# Mutating a minibinder against a SpoVT-AbrB domain-containing protein

The target is a SpoVT-AbrB domain-containing protein from Acetobacteraceae.

Target sequence: MDTRDHDQAGGDRPGQHEAPKAPPVAERPHRLRIDARGRVLLPPPLRAATGLLPNQPLLVVLQDDEVHVSPAGAEKPAANIRLPTLDRKGRLTLPVPMRGTLGLVPGGTVLMQPVPPGMRLVTPARLLGRLREARESLTRHLERS

Starting binder: SSKNYTKKELKEFEKEKRKLIKELTKLVGKLLKKGKKNPDLYEDIMAILDNMELLLFIEDDADEAIKEGKKTIKMVKKALAKQ

A model of the two together, with the target as the first chain:
């Protein structure tokens, strides 16, 4: 079987006449809004895509300017630490220090990428920053050549 | 800022975002063919593509995201011209 016909550049669809299919839920980012209490809501399809369950203890960590959320499993931190959970409706309260670091305020939005079991959250401001940094790097390399 | 876009505006922004992603993908393909000799340029372009794809999924400030996407395409075109 030859799959090269799918890669023909001239075959890029003039067919903008029809809406392209959306990627599967697990393969695309999703917009989540921060509510008045600093929570994000995972509707049932997003819960399924991430494998996150209500009332399950979660690890919520900030790493590389992204929020990483995953099930805690059987291993727990020290006994005096409460782990966040999704509530019955699928809402996760983001820790206050993390919201401060990321500049998250009520009404704001984050992009969520499923990474089952779990997810990653990134802010629009951080994405803009990353894109600007990449353009600056490209400019510098062009000047050197 | 949190903008209250109409459903029609969001659909038009979505169409624009898809056009930008398609154009960037084509330009990146051309640049990868030309830039085999310059790994720093390749690395920069791949980083741009990765972040651009995520940025174009933003509904709040969608006009700002489109503006940044257009700037990115302009920079990639300059890189192609230099190669």
């Amino acid at each position: 079987m030859d799959t090269r016909d799918h890669d023909q550049a001239g075959g890029d669809r003039p067919g903008q006449h029809e809406a392209p299919k959306a990627p599967p839920v697990a393969e695309r980012p999703h917009r989540l809004r921060i509510d008045a209490r600093g929570r994000v809501l995972l509707p049932p399809p997003l819960r399924a895509a991430t494998g996150l369950l209500p009332n399950q203890p979660l690890l919520v960590v900030l790493q590389d300017d992204e929020v990483h959320v995953s099930p805690a499993g059987a291993e727990k931190p020290a006994a005096n630490i409460r782990l966040p959970t999704l509530d019955r409706k699928g809402r996760l309260t983001l820790p206050v220090p993390m919201r401060g670091t990321l500049g998250l305020v009520p009404g704001g939005t984050v992009l969520m990428q499923p990474v089952p079991p779990g997810m990653r959250l990134v802010t629009p401001a951080r994405l803009l920053g990353r894109l600007r940094e990449a353009r600056e790097s490209l400019t510098r390399h062009l000047e050197r050549s | 800022s949190s903008k209250n876009y109409t459903k029609k505006e969001l659909k038009e922004f979505e169409k624009e975002k898809r056009k930008l992603i398609k154009e960037l993908t084509k330009l990146v393909g051309k640049l990868l063919k030309k830039g085999k000799k310059n790994p720093d340029l390749y690395e920069d372009i791949m980083a741009i593509l990765d972040n651009m794809e995520l940025l174009l999924f933003i509904e709040d400030d969608a006009d700002e995201a489109i503006k940044e996407g257009k700037k990115t395409i302009k920079m990639v075109k300059k890189a192609l011209a230099k190669q």

All structures here are predicted, and every binding outcome is computed from them rather than measured.

## 1. L41I+L54N+F57M+E68D

On binder helix 2, L41 touches target L138 and L142, L54 touches P29 and L127, and F57 touches P29 and L111. On helix 3, E68 meets target L128 and forms salt bridges with R132 and R135.

Swapped into the starting design, these mutations boost predicted binding, and the variant becomes the template. I41 keeps target L138, N54 lies against L111 and L127, and M57 adds a backbone hydrogen bond to R31. D68 retains the salt bridges and gains a backbone hydrogen bond to R135. The added bonds may help, but no mutation can be credited individually.

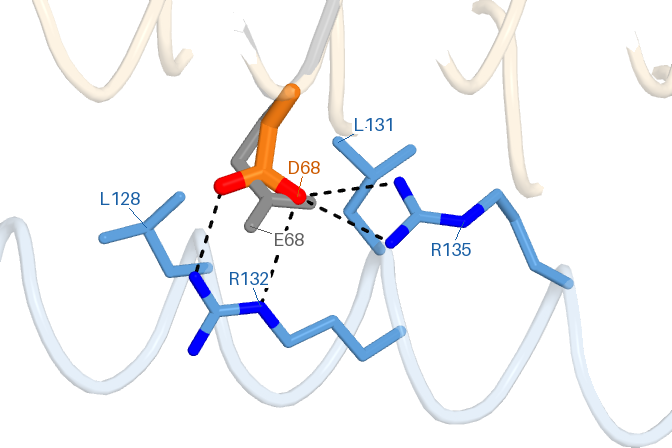
E68D near target L128, L131, R132 and R135, with the old binder laid onto the new pose (old side chain gray, new orange, target blue). Each close-up shows one of several predicted models, with close polar atoms joined by dashes; the text goes by what most predictions agree on, which may be fewer bonds.

## 2. D60H

Binder D60, in the loop after helix 2, touches target G108 and P124 and hydrogen-bonds to the T109 backbone.

If D60H is tested, it is expected to come out far ahead of the template, so it is carried forward. H60 keeps only P124, while binder K36 gains target S145 and binder D68 gains L131. A largely neutral ring may suit proline better than a carboxylate does, though the contacts do not explain so large a gain.

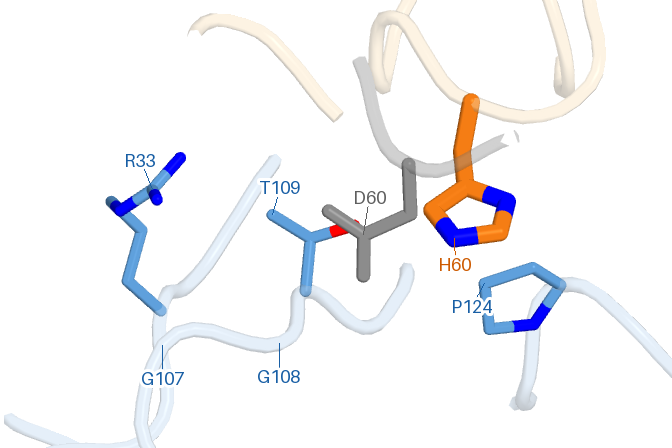
D60H with target R33, G107, G108, T109 and P124.

## 3. K36T

Binder loop residue K36 rests against target S145 and hydrogen-bonds to its backbone.

Relative to the template, K36T is predicted to bind far worse and is dropped. T36 has no stable contact, and the binder shifts: its D40, I41 and D44 lose packing with target H141, L142 and S137, respectively. Lysine's reach and charge may help secure this end of the interface.

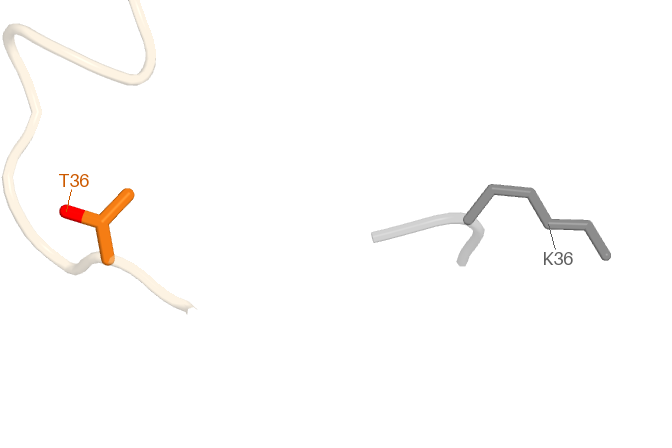
K36T, with the old binder laid onto the new pose and no target residue close enough to draw.

## 4. S2V+K17D+I45S+M46F

Binder I45, on helix 2, sits against target L138. S2, K17 and M46 have no lasting target contact.

For this combination, the prediction is strongly unfavorable, and the template stays. The pose moves, S45 only grazes target L138, V2 brushes V105, and D17 and F46 remain unengaged. Losing hydrophobic cover over L138 is a plausible cause, although the other mutations could disturb the binder's own fold.

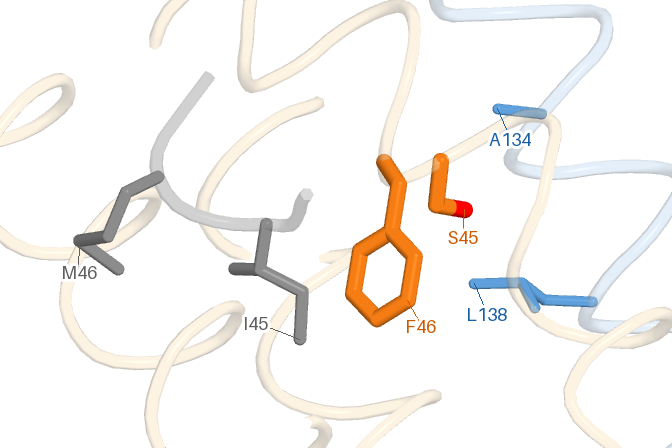
M46F and I45S near target A134 and L138, with the old binder laid onto the new pose.

## 5. A47G

Binder A47, on helix 2, makes only glancing contact with target A134.

Introduced into the template, A47G severely impairs predicted binding and is not kept. G47 still skims A134, but binder K36, L55 and E64 lose packing with target S145, P124 and L128, respectively. Glycine tends to destabilize helices, so the cost may come from loosening the main binding helix.

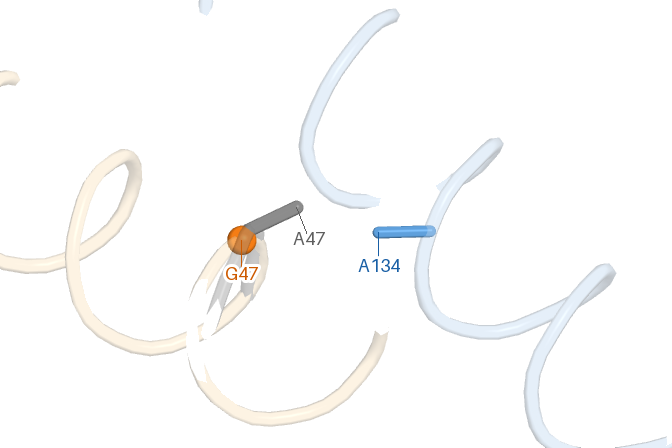
A47G beside target A134.

## 6. K36P+M57Y+D61S+E64Y

Binder K36 holds target S145, and M57 lies across P29, H30, R31 and L111. Loop residue D61 and helix 3 residue E64 both touch target L128, with E64 also pairing with R132.

If tested, this variant is expected to fall far behind the template, which is retained. P36 and S61 lose steady contact, Y57 keeps only target P29, and Y64 just brushes L128, without the salt bridge. Any of these losses could matter, and the K36T result suggests that removing the lysine contributes.

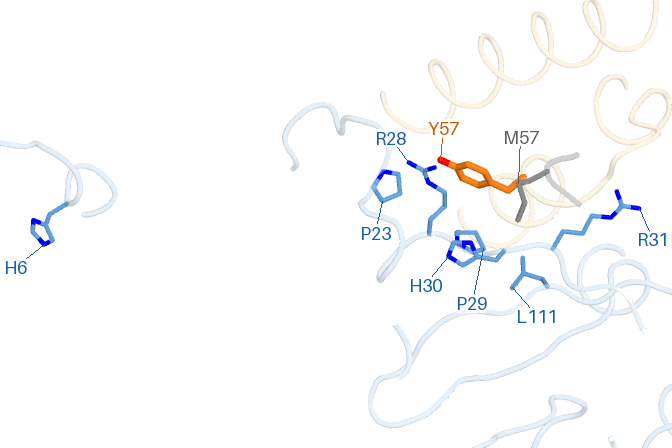
M57Y with target H6, P23, R28, P29, H30, R31 and L111.

## 7. S2A+I41T+L55W+A79M

Binder I41 touches target L138, H141 and L142, while L55 on helix 2 nestles among P124, L127 and L128. A79 on helix 3 meets target L142, and S2 has no regular partner.

Compared with the template, modelled binding is far worse, and the variant is discarded. No reliable placement of the binder emerges, so its contacts cannot be read. Tryptophan might crowd the site around position 55, and threonine might cover target L138 poorly, but both ideas are conjecture.

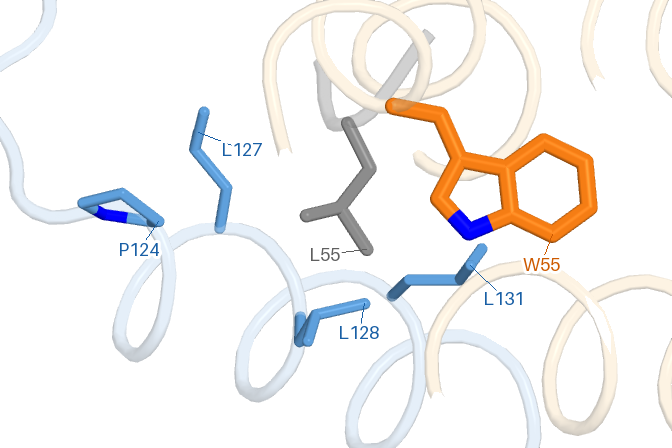
L55W with target P124, L127, L128 and L131.

## 8. D61N

Binder D61, in the loop before helix 3, leans on target L128.

The computed effect of D61N on binding is unfavorable, so aspartate stays. N61 only skims target P124 and L128, and binder K36 loses its packing with S145. The side chains are similar in size, which suggests that the negative charge helps, perhaps by shaping the loop or complementing this arginine-rich target.

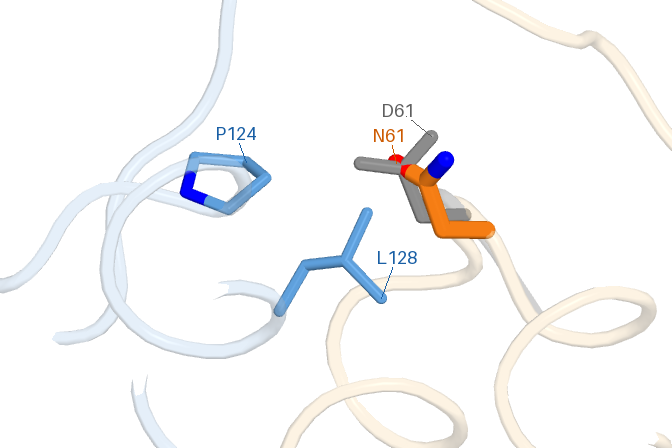
D61N beside target P124 and L128.

## 9. I58Y

Binder I58, at the end of helix 2, contacts target R31, L111 and P124.

Placed in the template, I58Y sharply reduces predicted binding and is set aside. Y58 hydrogen-bonds to the backbone of target P29 and H30 but gives up P124. Binder N54 also loses target L111, and M57 loses H30. The larger ring probably displaces its neighbors, at a cost the new hydrogen bonds do not repay.

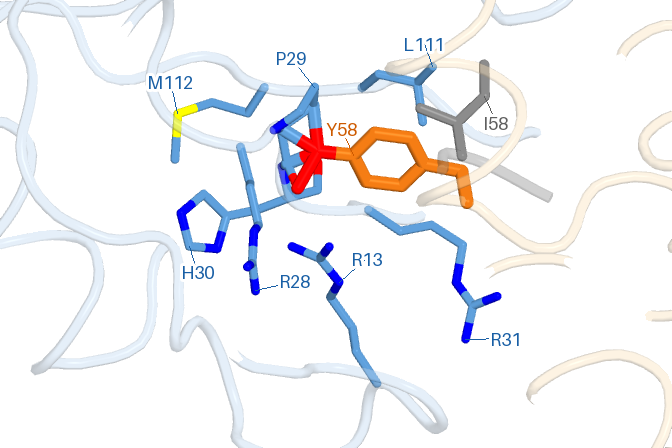
I58Y with target R13, R28, P29, H30, R31, L111 and M112.

## 10. L31Q+D50S+N54E+A65S

Binder N54 touches target L111 and L127. L31 on helix 1 grazes target L142, A65 on helix 3 grazes L131, and D50 makes no consistent contact.

In a test, the variant is predicted to trail the template by a wide margin, so it goes no further. E54 forms a salt bridge with target R120 and Q31 settles against L142, while neither serine engages. The binder shifts, however, with its I45 losing target L138 and its I48 losing L131 and R135. The lost packing may outweigh the new charge pair.

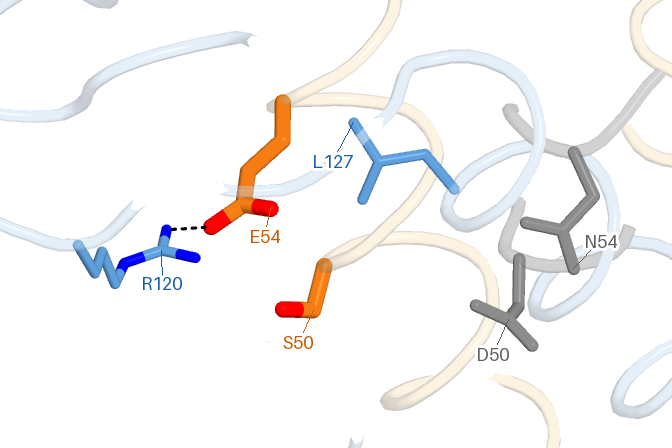
N54E and D50S near target R120 and L127, with the old binder laid onto the new pose.

## 11. L55F

Binder L55 fills the hydrophobic patch formed by target P124, L127 and L128.

Relative to the template, L55F is expected to bind much less well, and leucine is kept. F55 stays on target L128 and reaches L131 but leaves P124 and L127. Binder H60 also loses target P124, and E64 loses L128. Since both side chains are hydrophobic, the patch appears to select for leucine's size and shape.

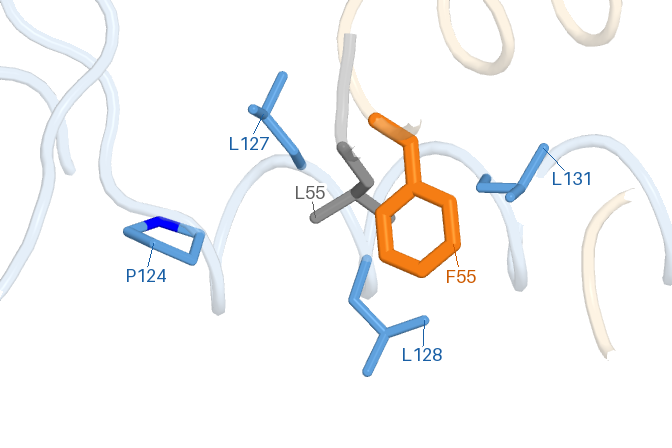
L55F with target P124, L127, L128 and L131.

## 12. K71N

Binder K71, on helix 3, lies against target R135, bringing like charges close together.

K71N has essentially no predicted effect on binding, and the template is unchanged. N71 makes only faint contact with R135. Binder D68 now leans on that arginine and M75 reaches target L142, while E64 loses L128. Relief from repulsion may offset the lost packing, or the position may simply matter little.

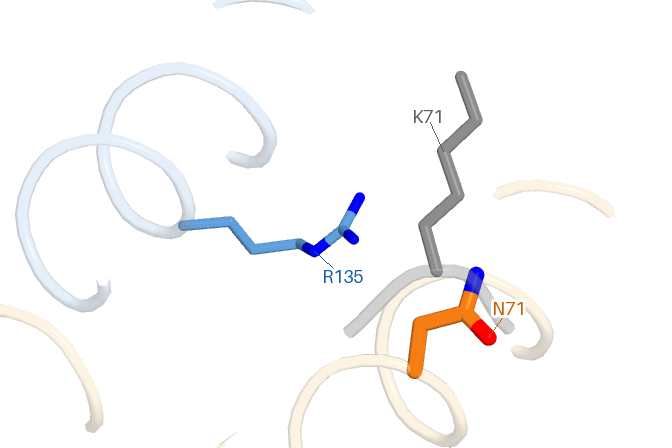
K71N beside target R135.

## 13. D44M

Binder D44, on helix 2, touches target S137 and L138 and hydrogen-bonds to S137, H141 and the L138 backbone.

Swapped into the template, D44M greatly weakens modelled binding and is not adopted. M44 keeps only its packing with target L138. The pose shifts, and binder D40 loses target H141 while I41 loses L138. Methionine cannot reproduce the carboxylate's hydrogen bonds, which probably hold the helix in register.

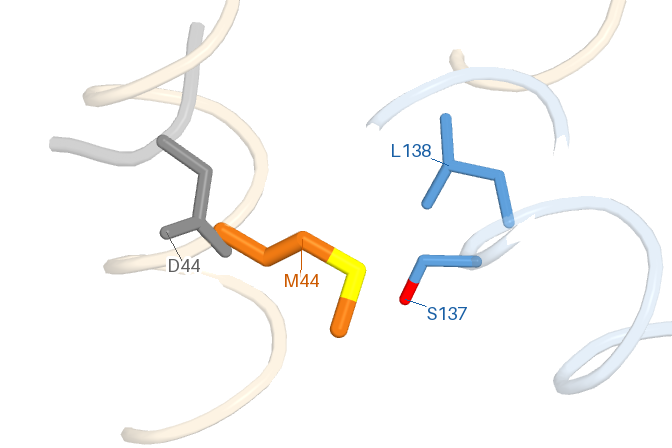
D44M near target S137 and L138, with the old binder laid onto the new pose.

## 14. N51H+L55S+D61L+A79P

Binder N51, on helix 2, meets target R130 and L131. L55 covers target P124, L127 and L128, D61 touches L128, and A79 touches L142.

If tested, this set is expected to finish far behind the template, and it is dropped. The binder adopts a different pose, in which S55 makes a backbone hydrogen bond to target R130 and the other mutated residues have no stable partners. Serine removes hydrophobic bulk and proline may disrupt helix 3, but their effects cannot be separated.

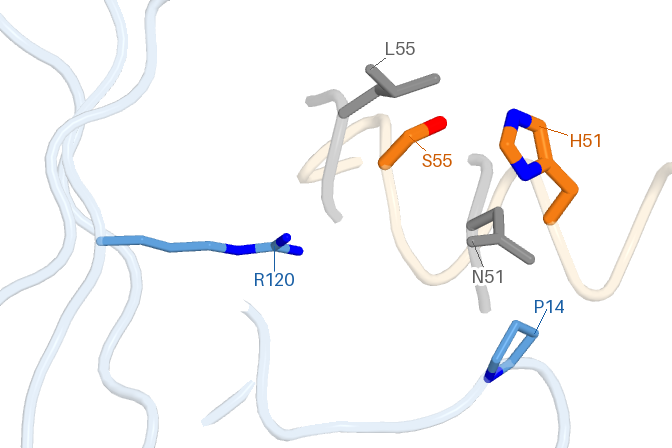
L55S and N51H near target P14 and R120, with the old binder laid onto the new pose.

## 15. L31N+M46S+N54S+L55F

Binder N54 contacts target L111 and L127, next to L55 on P124, L127 and L128. L31 lightly touches target L142, and M46 has no steady partner.

Against the template, predicted binding is far worse, so none of these mutations is kept. S54 retains only target L127, F55 retains only L128, and N31 and S46 are unengaged. Binder E59 loses its salt bridge with target R31. L55F alone already carries a large predicted penalty and could account for this one.

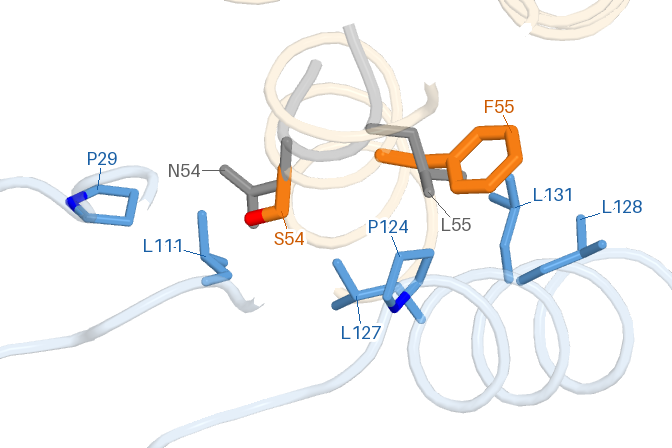
L55F and N54S with target P29, L111, P124, L127, L128 and L131.

## 16. L31M+I48V+E53H+L55E

Binder I48, on helix 2, touches target L131, A134 and R135, and L55 occupies the P124, L127 and L128 patch. L31 skims target L142, while E53 makes no persistent contact.

The computed outcome is strongly unfavorable, and the template stands. The shorter V48 loses target L131, E55 keeps only L128, and M31 and H53 have no steady partners. Thinner packing and a charge on a hydrophobic patch are both plausible causes.

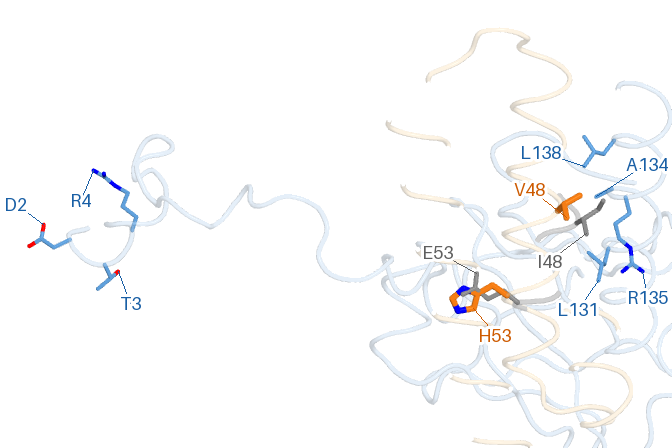
I48V and E53H with target D2, T3, R4, L131, A134, R135 and L138.

## What the target wants from a binder

The best design is variant 2, carrying L41I+L54N+F57M+D60H+E68D. It is predicted to bind far better than the starting design, with a confidently modelled interface.

Final binder: SSKNYTKKELKEFEKEKRKLIKELTKLVGKLLKKGKKNPDIYEDIMAILDNMENLLMIEHDADEAIKDGKKTIKMVKKALAKQ

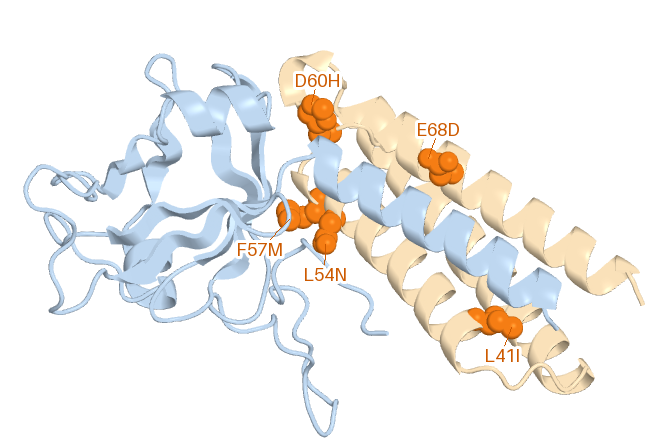
The final complex, with the target pale blue, the binder pale orange and side chains that differ from the start as orange spheres.

The predictions favor aliphatic side chains along binder helix 2. I41, I45 and I48 cover the target helix from L131 to L142, L55 fits P124, L127 and L128, and M57 and I58 meet the area around R31 and L111. The evidence is clearest at 55 and 58, where single aromatic replacements are heavily penalized.

Around this core, the models favor binder aspartate at 44 for hydrogen bonds to target S137 and H141, lysine at 36 to reach S145, histidine at 60 against P124, and aspartate at 61. Acidic binder residues 59, 64 and 68 complement target R31, R132 and R135, though their individual contributions are untested. Binder position 71 tolerates either lysine or asparagine.

The predictions argue against glycine at binder position 47, bulky rings at 55 and 58, and giving up established packing or the hydrogen bonds of D44 for new contacts elsewhere.